Side-chain swaps in a minibinder against a glyoxalase superfamily protein

Target sequence: MNIIAHVEIPVTDIDRAIAFYSDVFRVGFGKIAEIHGNRMAYFPFEEGKEGASCALAEGEVYVPTVNGAIIYFSVTDIDAVIARATAIGSDLLFPKTALPDGGFVAEILDSEGNRIAIQQL

Starting binder sequence: NKTVVFEVEVQGETLEVELNYYEVNGFLVFYFYSEEYDYYVAIVAKDLEEAREKLQEKLQELFEELSR

Modelled complex:
């Protein structure tokens, strides 16, 4: 059993974060949920598929950082993702790098100041 | 509190779309939730014309996705 069930990405401005993640990863978000005084925007999630559920989380305890856990986003075209991110001003913190098994990885700064990773297997 | 109505062209039709917005760090942030499509529109732009262009692109992408 993969023990990571859910991930929450801290954001300062949830509307700005939705714009960033939707533009860069070409994903859609539904209605912002309010849970215990926090605002949450959920990434698309399919039960029975690989990966954990994930949300953008805005609230007092959700403080963005470049020094935290690094979330890896699986993508089919890492070059396109990097291009879209840099076109809107995201910093490329770790360049596109080949993995031993033939895939690629890169790290970028999101709109909120988090370091995130992109991988293409 | 602030709102704006954009006129955009999607799938050959003209639509009027009302978005809420505010300013942060010299940029404008626009948002609107569509209950019909369960779709949250969010845009960061330097001015209204850029926002209109991004809105048109987002709506075109949404309707193409719904056509699959």
């Amino acid at each position: 059993m993969n023990i990571i069930a859910h991930v929450e990405i801290p954001v300062t401005d949830i509307d700005r974060a939705i714009a960033f993640y939707s533009d860069v990863f070409r994903v859609g978000f539904g209605k912002i949920a309010e849970i215990h005084g926090n605002r949450m925007a959920y990434f698309p999630f399919e039960e029975g598929k690989e990966g954990a559920s994930c949300a953008l989380a805005e609230g007092e305890v959700y403080v963005p950082t470049v020094n935290g856990a690094i979330i890896y986003f699986s993508v089919t075209d890492i070059d396109a993702v990097i291009a879209r991110a840099t076109a809107i001003g995201s910093d490329l913190l770790f360049p596109k790098t080949a993995l031993p098994d033939g895939g690629f990885v890169a790290e970028i700064l999101d709109s909120e100041g988090n370091r995130i990773a992109i991988q293409q297997l | 509190n602030k709102t704006v109505v954009f006129e955009v062209e999607v799938q050959g039709e003209t639509l009027e779309v009302e978005l809420n917005y505010y300013e942060v760090n010299g940029f404008l942030v626009f948002y609107f939730y569509s209950e019909e499509y369960d779709y949250y529109v969010a845009i960061v732009a330097k001015d209204l014309e850029e926002a209109r262009e991004k809105l048109q692109e987002k709506l075109q992408e949404l309707f193409e996705e719904l056509s699959r």

The target is a glyoxalase/bleomycin resistance/dioxygenase superfamily protein from the Brucella/Ochrobactrum group, and the binder is a 68-residue minibinder. All structures and outcomes here are computed predictions, with no experimental confirmation.

The site centers on a target helix carrying Asp15, Arg16, Ile18, Ala19, Ser22 and Asp23, with Asp13 just before it and a loop from Arg26 to Ile32 after it. The binder meets this surface mainly with strands 2, 3 and 4. On strand 4, its Tyr40 hydrogen bonds to target Asp15, rests against Ile18 and Ile32, and pairs backbone to backbone with Phe29. From the binder's helix, Lys58 reaches target Ser22 and Asp23, and Glu61 reaches target Arg26. Each variant is built on the best design so far, called the template, and compared with it.

The swap Val44→Ile, on strand 4, is predicted to destabilize the complex. In the template, the valine lies against target Arg16. Isoleucine keeps the branched, nonpolar character and adds a carbon, which may be hard to accommodate in this arrangement. The variant has no reliable placement on the target, however, so crowding is only a guess.

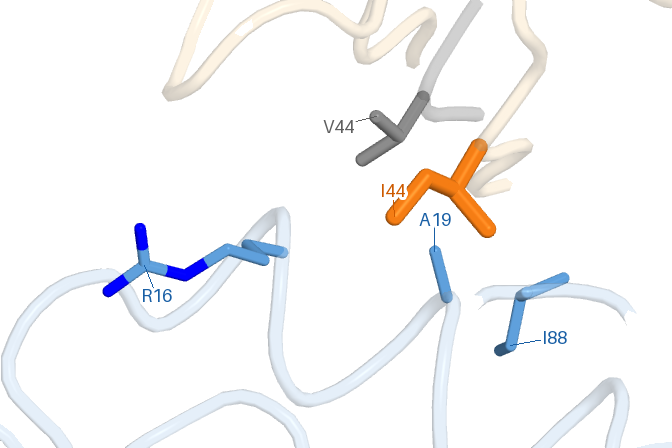
Binder Val44→Ile, with the old side chain in gray, the new one in orange, and target Arg16, Ala19 and Ile88 in blue. In every panel, a dashed line is a polar contact in that particular model; a bond that most other predictions lack is treated as absent in the text.

A variant combining Tyr39→Arg and Ala42→Ser, both on strand 4, scores below the template. Binder Tyr39 only grazes target Gly28 and Phe29, whereas the methyl group of Ala42 nestles against target Ile18 and Ala19. Serine would bring a hydroxyl to that nonpolar patch, where it might shed water without finding a hydrogen bond in return. The variant's position is uncertain, and the two swaps cannot be judged separately.

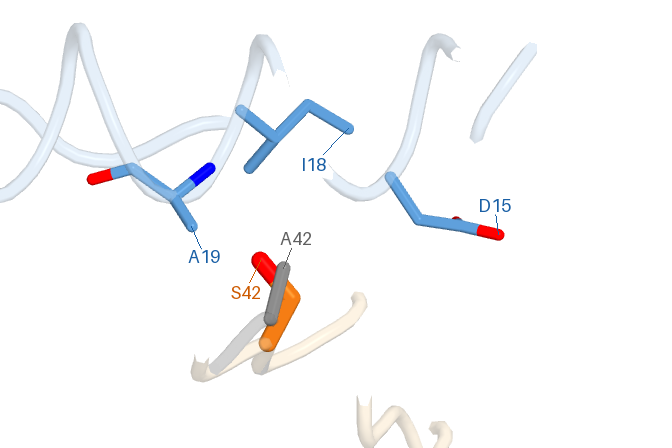
Binder Ala42→Ser near target Asp15, Ile18 and Ala19, with the variant laid onto the template's pose.

Computed binding goes down with Ala42→Lys and Ile43→Leu. Of these strand 4 neighbors, Ile43 has just a glancing contact with target Ala19, while Ala42 faces the target helix directly. A long, charged lysine seems a poor fit for the space a methyl group occupies beside target Ile18 and Ala19. No dependable pose emerges to confirm this, and the leucine may contribute too.

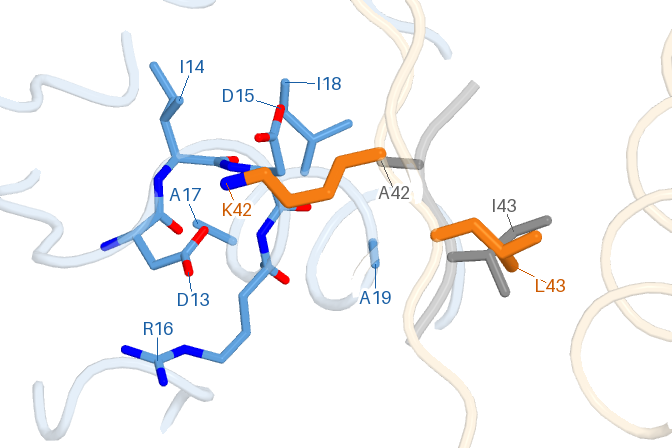
Binder Ala42→Lys and Ile43→Leu, overlaid on the template's pose beside target residues Asp13 through Ala19.

On strand 3, Tyr31→Phe is predicted to be harmful. The tyrosine sits against target Asp15, and the swap removes only its hydroxyl. The template shows no hydrogen bond from that group to the target, but a ring with a polar tip may still be a better neighbor for a carboxylate. The phenylalanine's own contacts are unknown because the variant cannot be placed with confidence.

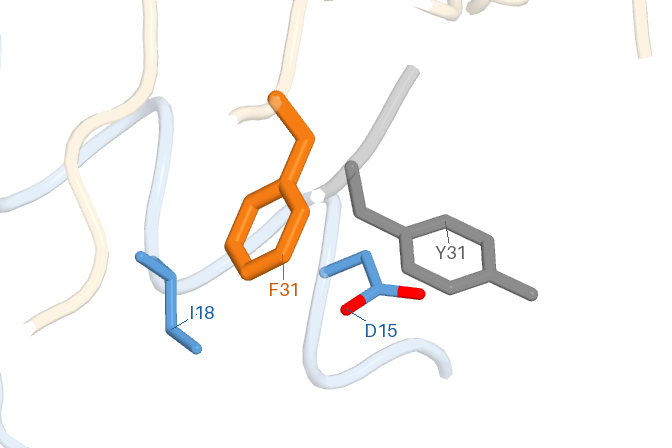
Binder Tyr31→Phe beside target Asp15 and Ile18.

Leu19→Phe, on strand 2, is predicted to be deleterious. The leucine has no consistent contact with the target, and the variant settles into no clear binding mode, so contacts do not explain the result. The larger ring might disturb the binder's own packing.

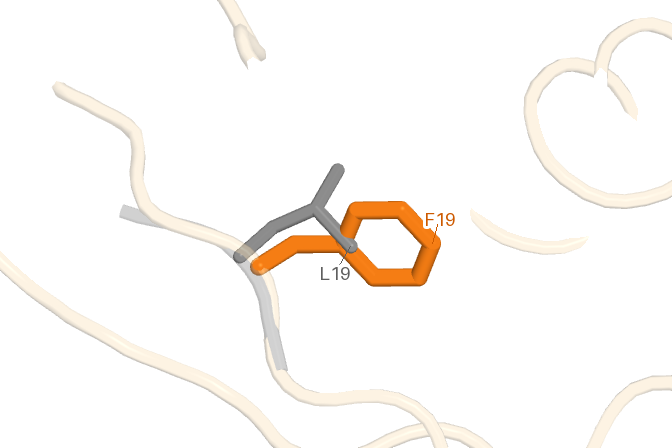
Binder Leu19→Phe laid onto the template's pose, with no target residue near enough to be drawn.

Together, Tyr22→Asn on strand 2 and Ala42→Asn on strand 4 are predicted to destabilize the complex. Binder Tyr22 hydrogen bonds to target Asp13 and Asp15, which the shorter asparagine would probably struggle to reach. At binder position 42, a polar amide would face target Ile18 and Ala19. The modelled pose is too doubtful to check either idea. Serine, lysine and asparagine at position 42 all appear in poorer variants, which suggests a preference for something small and nonpolar, although each comes with a second swap.

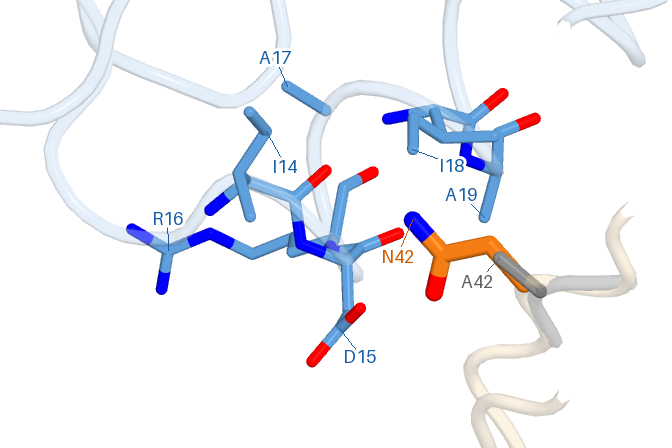
Binder Ala42→Asn superimposed on the template's pose, with target residues Ile14 through Ala19.

With Asp38→Val on strand 4, the design scores below the template. The aspartate hydrogen bonds to the backbone of target Lys31, something a valine side chain cannot do. Losing this hold on the target loop is a plausible cause, though the variant yields no trustworthy pose to inspect.

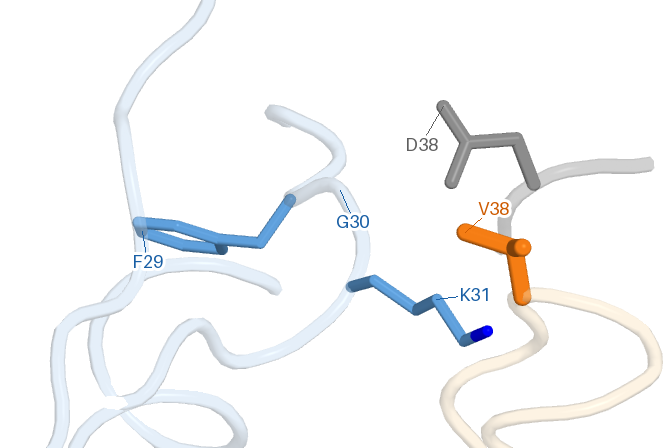
Binder Asp38→Val next to target Phe29, Gly30 and Lys31.

With Val24→Asp on strand 2, computed binding goes up sharply. The valine only brushes target Asp13 and Arg16, whereas the aspartate lies against Arg16 and forms a salt bridge with it. The surrounding contacts shift as well. Binder Val44 leaves target Arg16 for Ala19 and Ile88, the latter on another helix, and binder Phe27 also meets Ile88. Target Asp15 loses its hydrogen bond from binder Tyr22 and its contact with binder Val29. The gain probably comes from giving the arginine a charged partner while nonpolar side chains find nonpolar ones. This variant becomes the template.

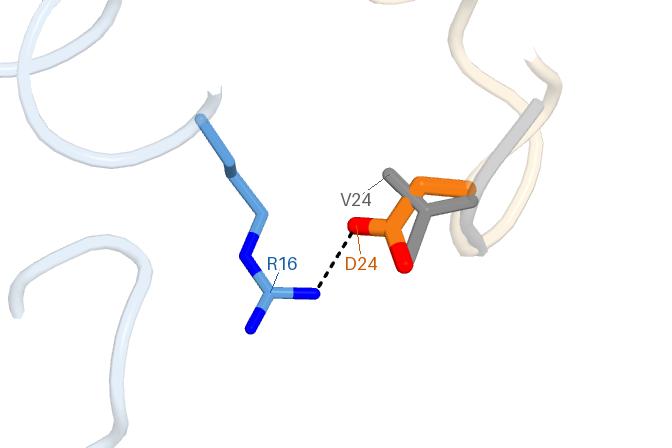
Binder Val24→Asp and target Arg16, with the old binder laid onto the new pose.

Tyr31→Arg is predicted to be strongly deleterious. Like the tyrosine, the arginine lies against target Asp15, and it adds a salt bridge to that residue, while binder Tyr40 loses its packing against target Phe29. The new charge pair apparently fails to make up for the ring, which may help support neighboring side chains. Since phenylalanine also falls short, on the earlier template, this position seems to favor both the ring and the hydroxyl of tyrosine.

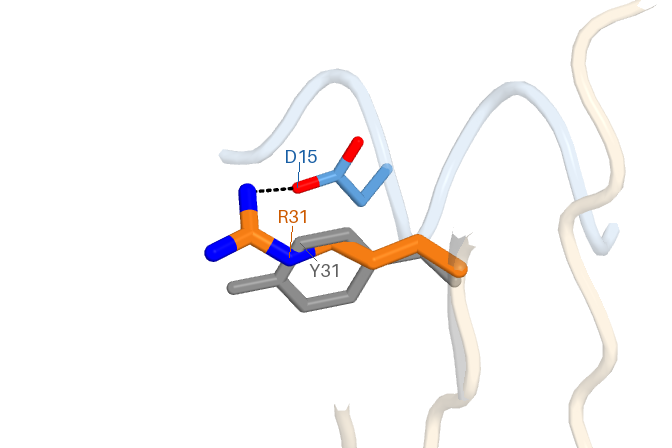
Binder Tyr31→Arg beside target Asp15.

The pair Phe32→Gly, on strand 3, and Glu61→Arg, on the binder's helix, is predicted to be beneficial. Position 32 has no lasting contact with the target before or after the swap. At position 61, a salt bridge to target Arg26 gives way to an arginine lying against that same residue, bringing two positive charges close together. Arginines can stack, but these contacts offer no clear explanation, and neither swap can take the credit alone. Both are carried into the new template.

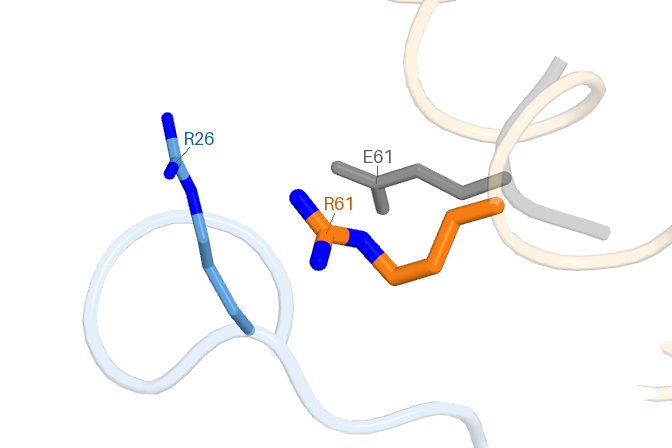
Binder Glu61→Arg beside target Arg26.

Computed binding goes down with Asp38→His. The hydrogen bond to the backbone of target Lys31 disappears, and the histidine only skims target Phe29 and Gly30. Binder Tyr40 also stops resting against target Asp15. A new backbone hydrogen bond from binder Ala42 to target Ser22 and a salt bridge from binder Glu57 to target Arg26 appear not to compensate. As with valine here, the result suggests that the target backbone is best met by a compact hydrogen bond acceptor.

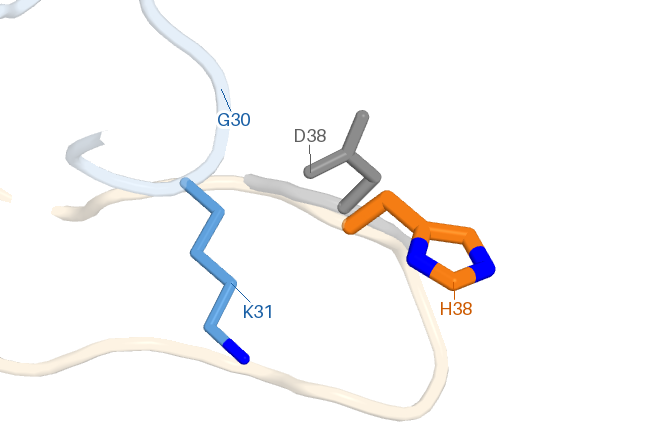
Binder Asp38→His near target Gly30 and Lys31.

A variant with Tyr33→Asp on strand 3 and Arg61→Asp on the helix scores far below the template. Binder Asp33 still touches target Lys31, as the tyrosine does, and binder Asp61 replaces the like-charge pairing at target Arg26 with a salt bridge. The backbone of binder Ala42 gains a hydrogen bond to target Ser22, but binder Asp38 loses its bond to the Lys31 backbone. On charge alone, both swaps look attractive. Removing the broad ring and putting another carboxylate near Asp38 may unsettle this end of the interface, though this variant does not separate the two effects.

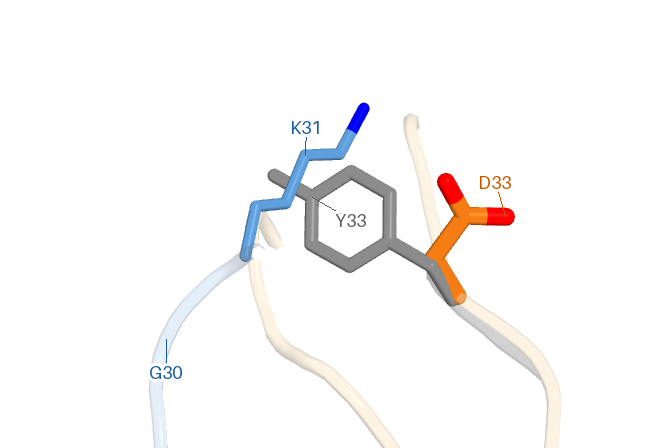
Binder Tyr33→Asp near target Gly30 and Lys31.

On its own, Tyr33→Gln is predicted to destabilize the complex greatly. Where the tyrosine lies along target Lys31, the glutamine hardly reaches it. Binder Asp38 again loses its hydrogen bond to the target backbone, and packing is lost between binder Tyr40 and target Asp15 and between binder Arg61 and target Arg26. Glutamine is neutral, so charge repulsion cannot account for both results at position 33. The missing ring is the common feature, and it probably helps seat the target loop where Asp38 can bond to it.

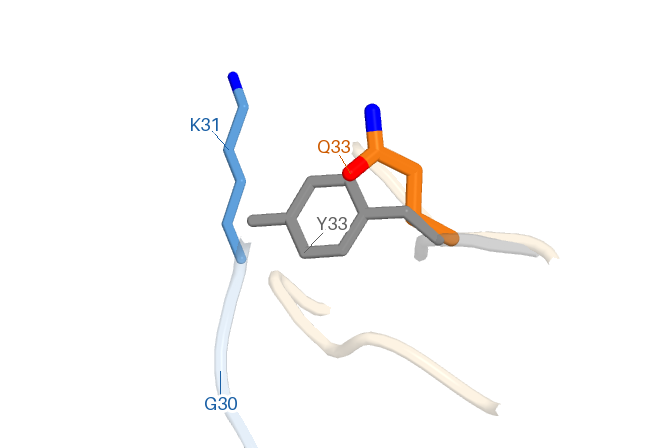
Binder Tyr33→Gln with target Gly30 and Lys31.

Val44→Ile, now made on the template carrying Asp24, Gly32 and Arg61, is predicted to be helpful. Here the valine touches target Ala19 and Ile88. Isoleucine keeps those contacts and extends to target Phe20, while binder Phe27 gains contact with target Gly89. The same swap scores below the starting design, in which position 44 faces target Arg16. The likely difference is the rearrangement that accompanies Asp24, which leaves this side chain over a nonpolar patch with room for another carbon. The template takes on Ile44.

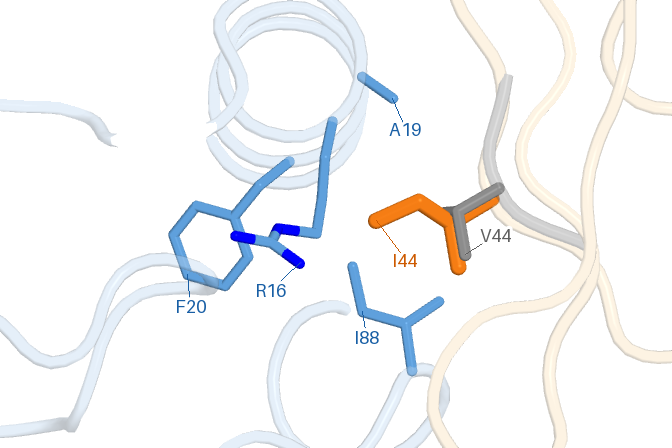
Binder Val44→Ile among target Arg16, Ala19, Phe20 and Ile88.

Arg61→Asp alone is predicted to be neutral. It exchanges a positive charge near target Arg26 for a salt bridge, yet the variant scores about the same, and the template keeps its arginine. Water may screen charges at this spot enough that their sign matters little. The result points to Tyr33→Asp as the likelier cause of the large drop when those two swaps are combined. It also cautions against attributing the earlier gain to Glu61→Arg.

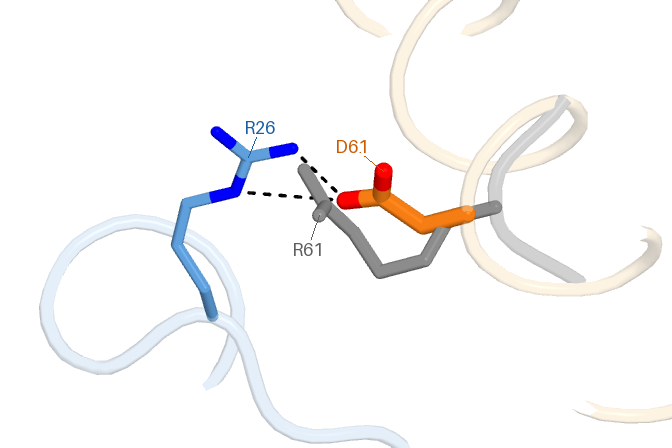
Binder Arg61→Asp beside target Arg26.

The Asp38→Met variant scores below the template. Methionine gives up the hydrogen bond to the backbone of target Lys31 and makes only faint contact with target Phe29 and Gly30. Binder Tyr40 shifts its packing from target Asp15 to Phe29, binder Asp24 settles against target Arg16, and binder Glu57 forms a salt bridge with target Arg26. Valine, histidine and methionine differ widely in shape, so their shared outcome most simply reflects the loss of the aspartate and its hydrogen bond.

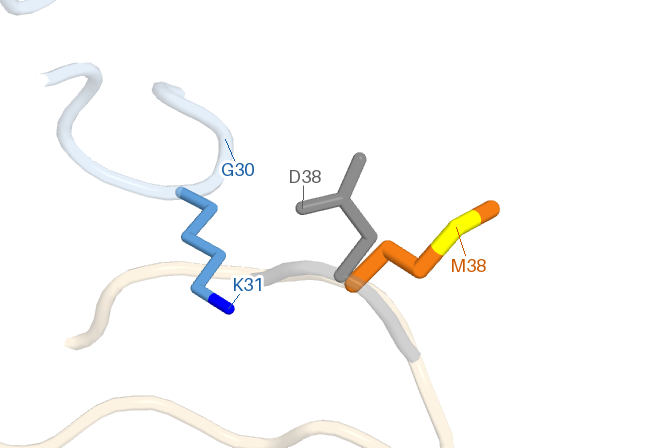
Binder Asp38→Met near target Gly30 and Lys31.

The best design overall carries Val24→Asp, Phe32→Gly, Val44→Ile and Glu61→Arg. Its computed binding is far above that of the starting design, and its interface is predicted with confidence.

Final binder sequence: NKTVVFEVEVQGETLEVELNYYEDNGFLVFYGYSEEYDYYVAIIAKDLEEAREKLQEKLQRLFEELSR

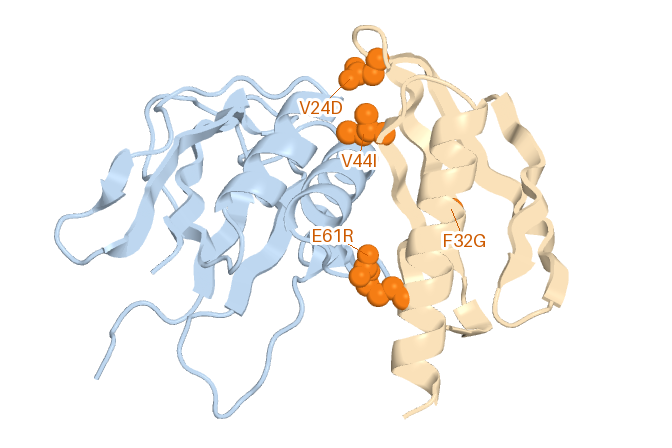
The whole final complex, with the target in pale blue, the binder in pale orange, and side chains that differ from the start as orange spheres.

Against this target, the predictions favor a sheet that covers the helix around Ala19 and is secured on both sides. On one side, they favor an aspartate at binder position 24 to pair with target Arg16. With that in place, isoleucine at binder position 44 suits the nonpolar patch of target Ala19, Phe20 and Ile88, with binder Phe27 alongside. On the other side, they favor a tyrosine ring at position 33 against target Lys31 and an aspartate at position 38 to bond to that residue's backbone.

In the middle, the predictions favor tyrosine at binder position 31 beside target Asp15 and, less certainly, a small nonpolar residue at position 42 against target Ile18 and Ala19. Binder Tyr40 links the target's helix and loop, and binder Tyr22, Lys54 and Lys58 make polar contacts with target Asp13, Asp23 and Ser22 respectively, though no variant isolates their roles. Position 61 accepts either charge, and the part played by Gly32 remains unresolved.

The predictions argue against replacing the binder's tyrosines at 31 and 33, giving up its aspartate at 38, and probably placing bulky or polar groups at 42. They also discourage choosing a swap on charge alone: a new salt bridge accompanies a large computed gain at target Arg16, no real change at Arg26, and a large loss at Asp15, where it costs the binder a tyrosine.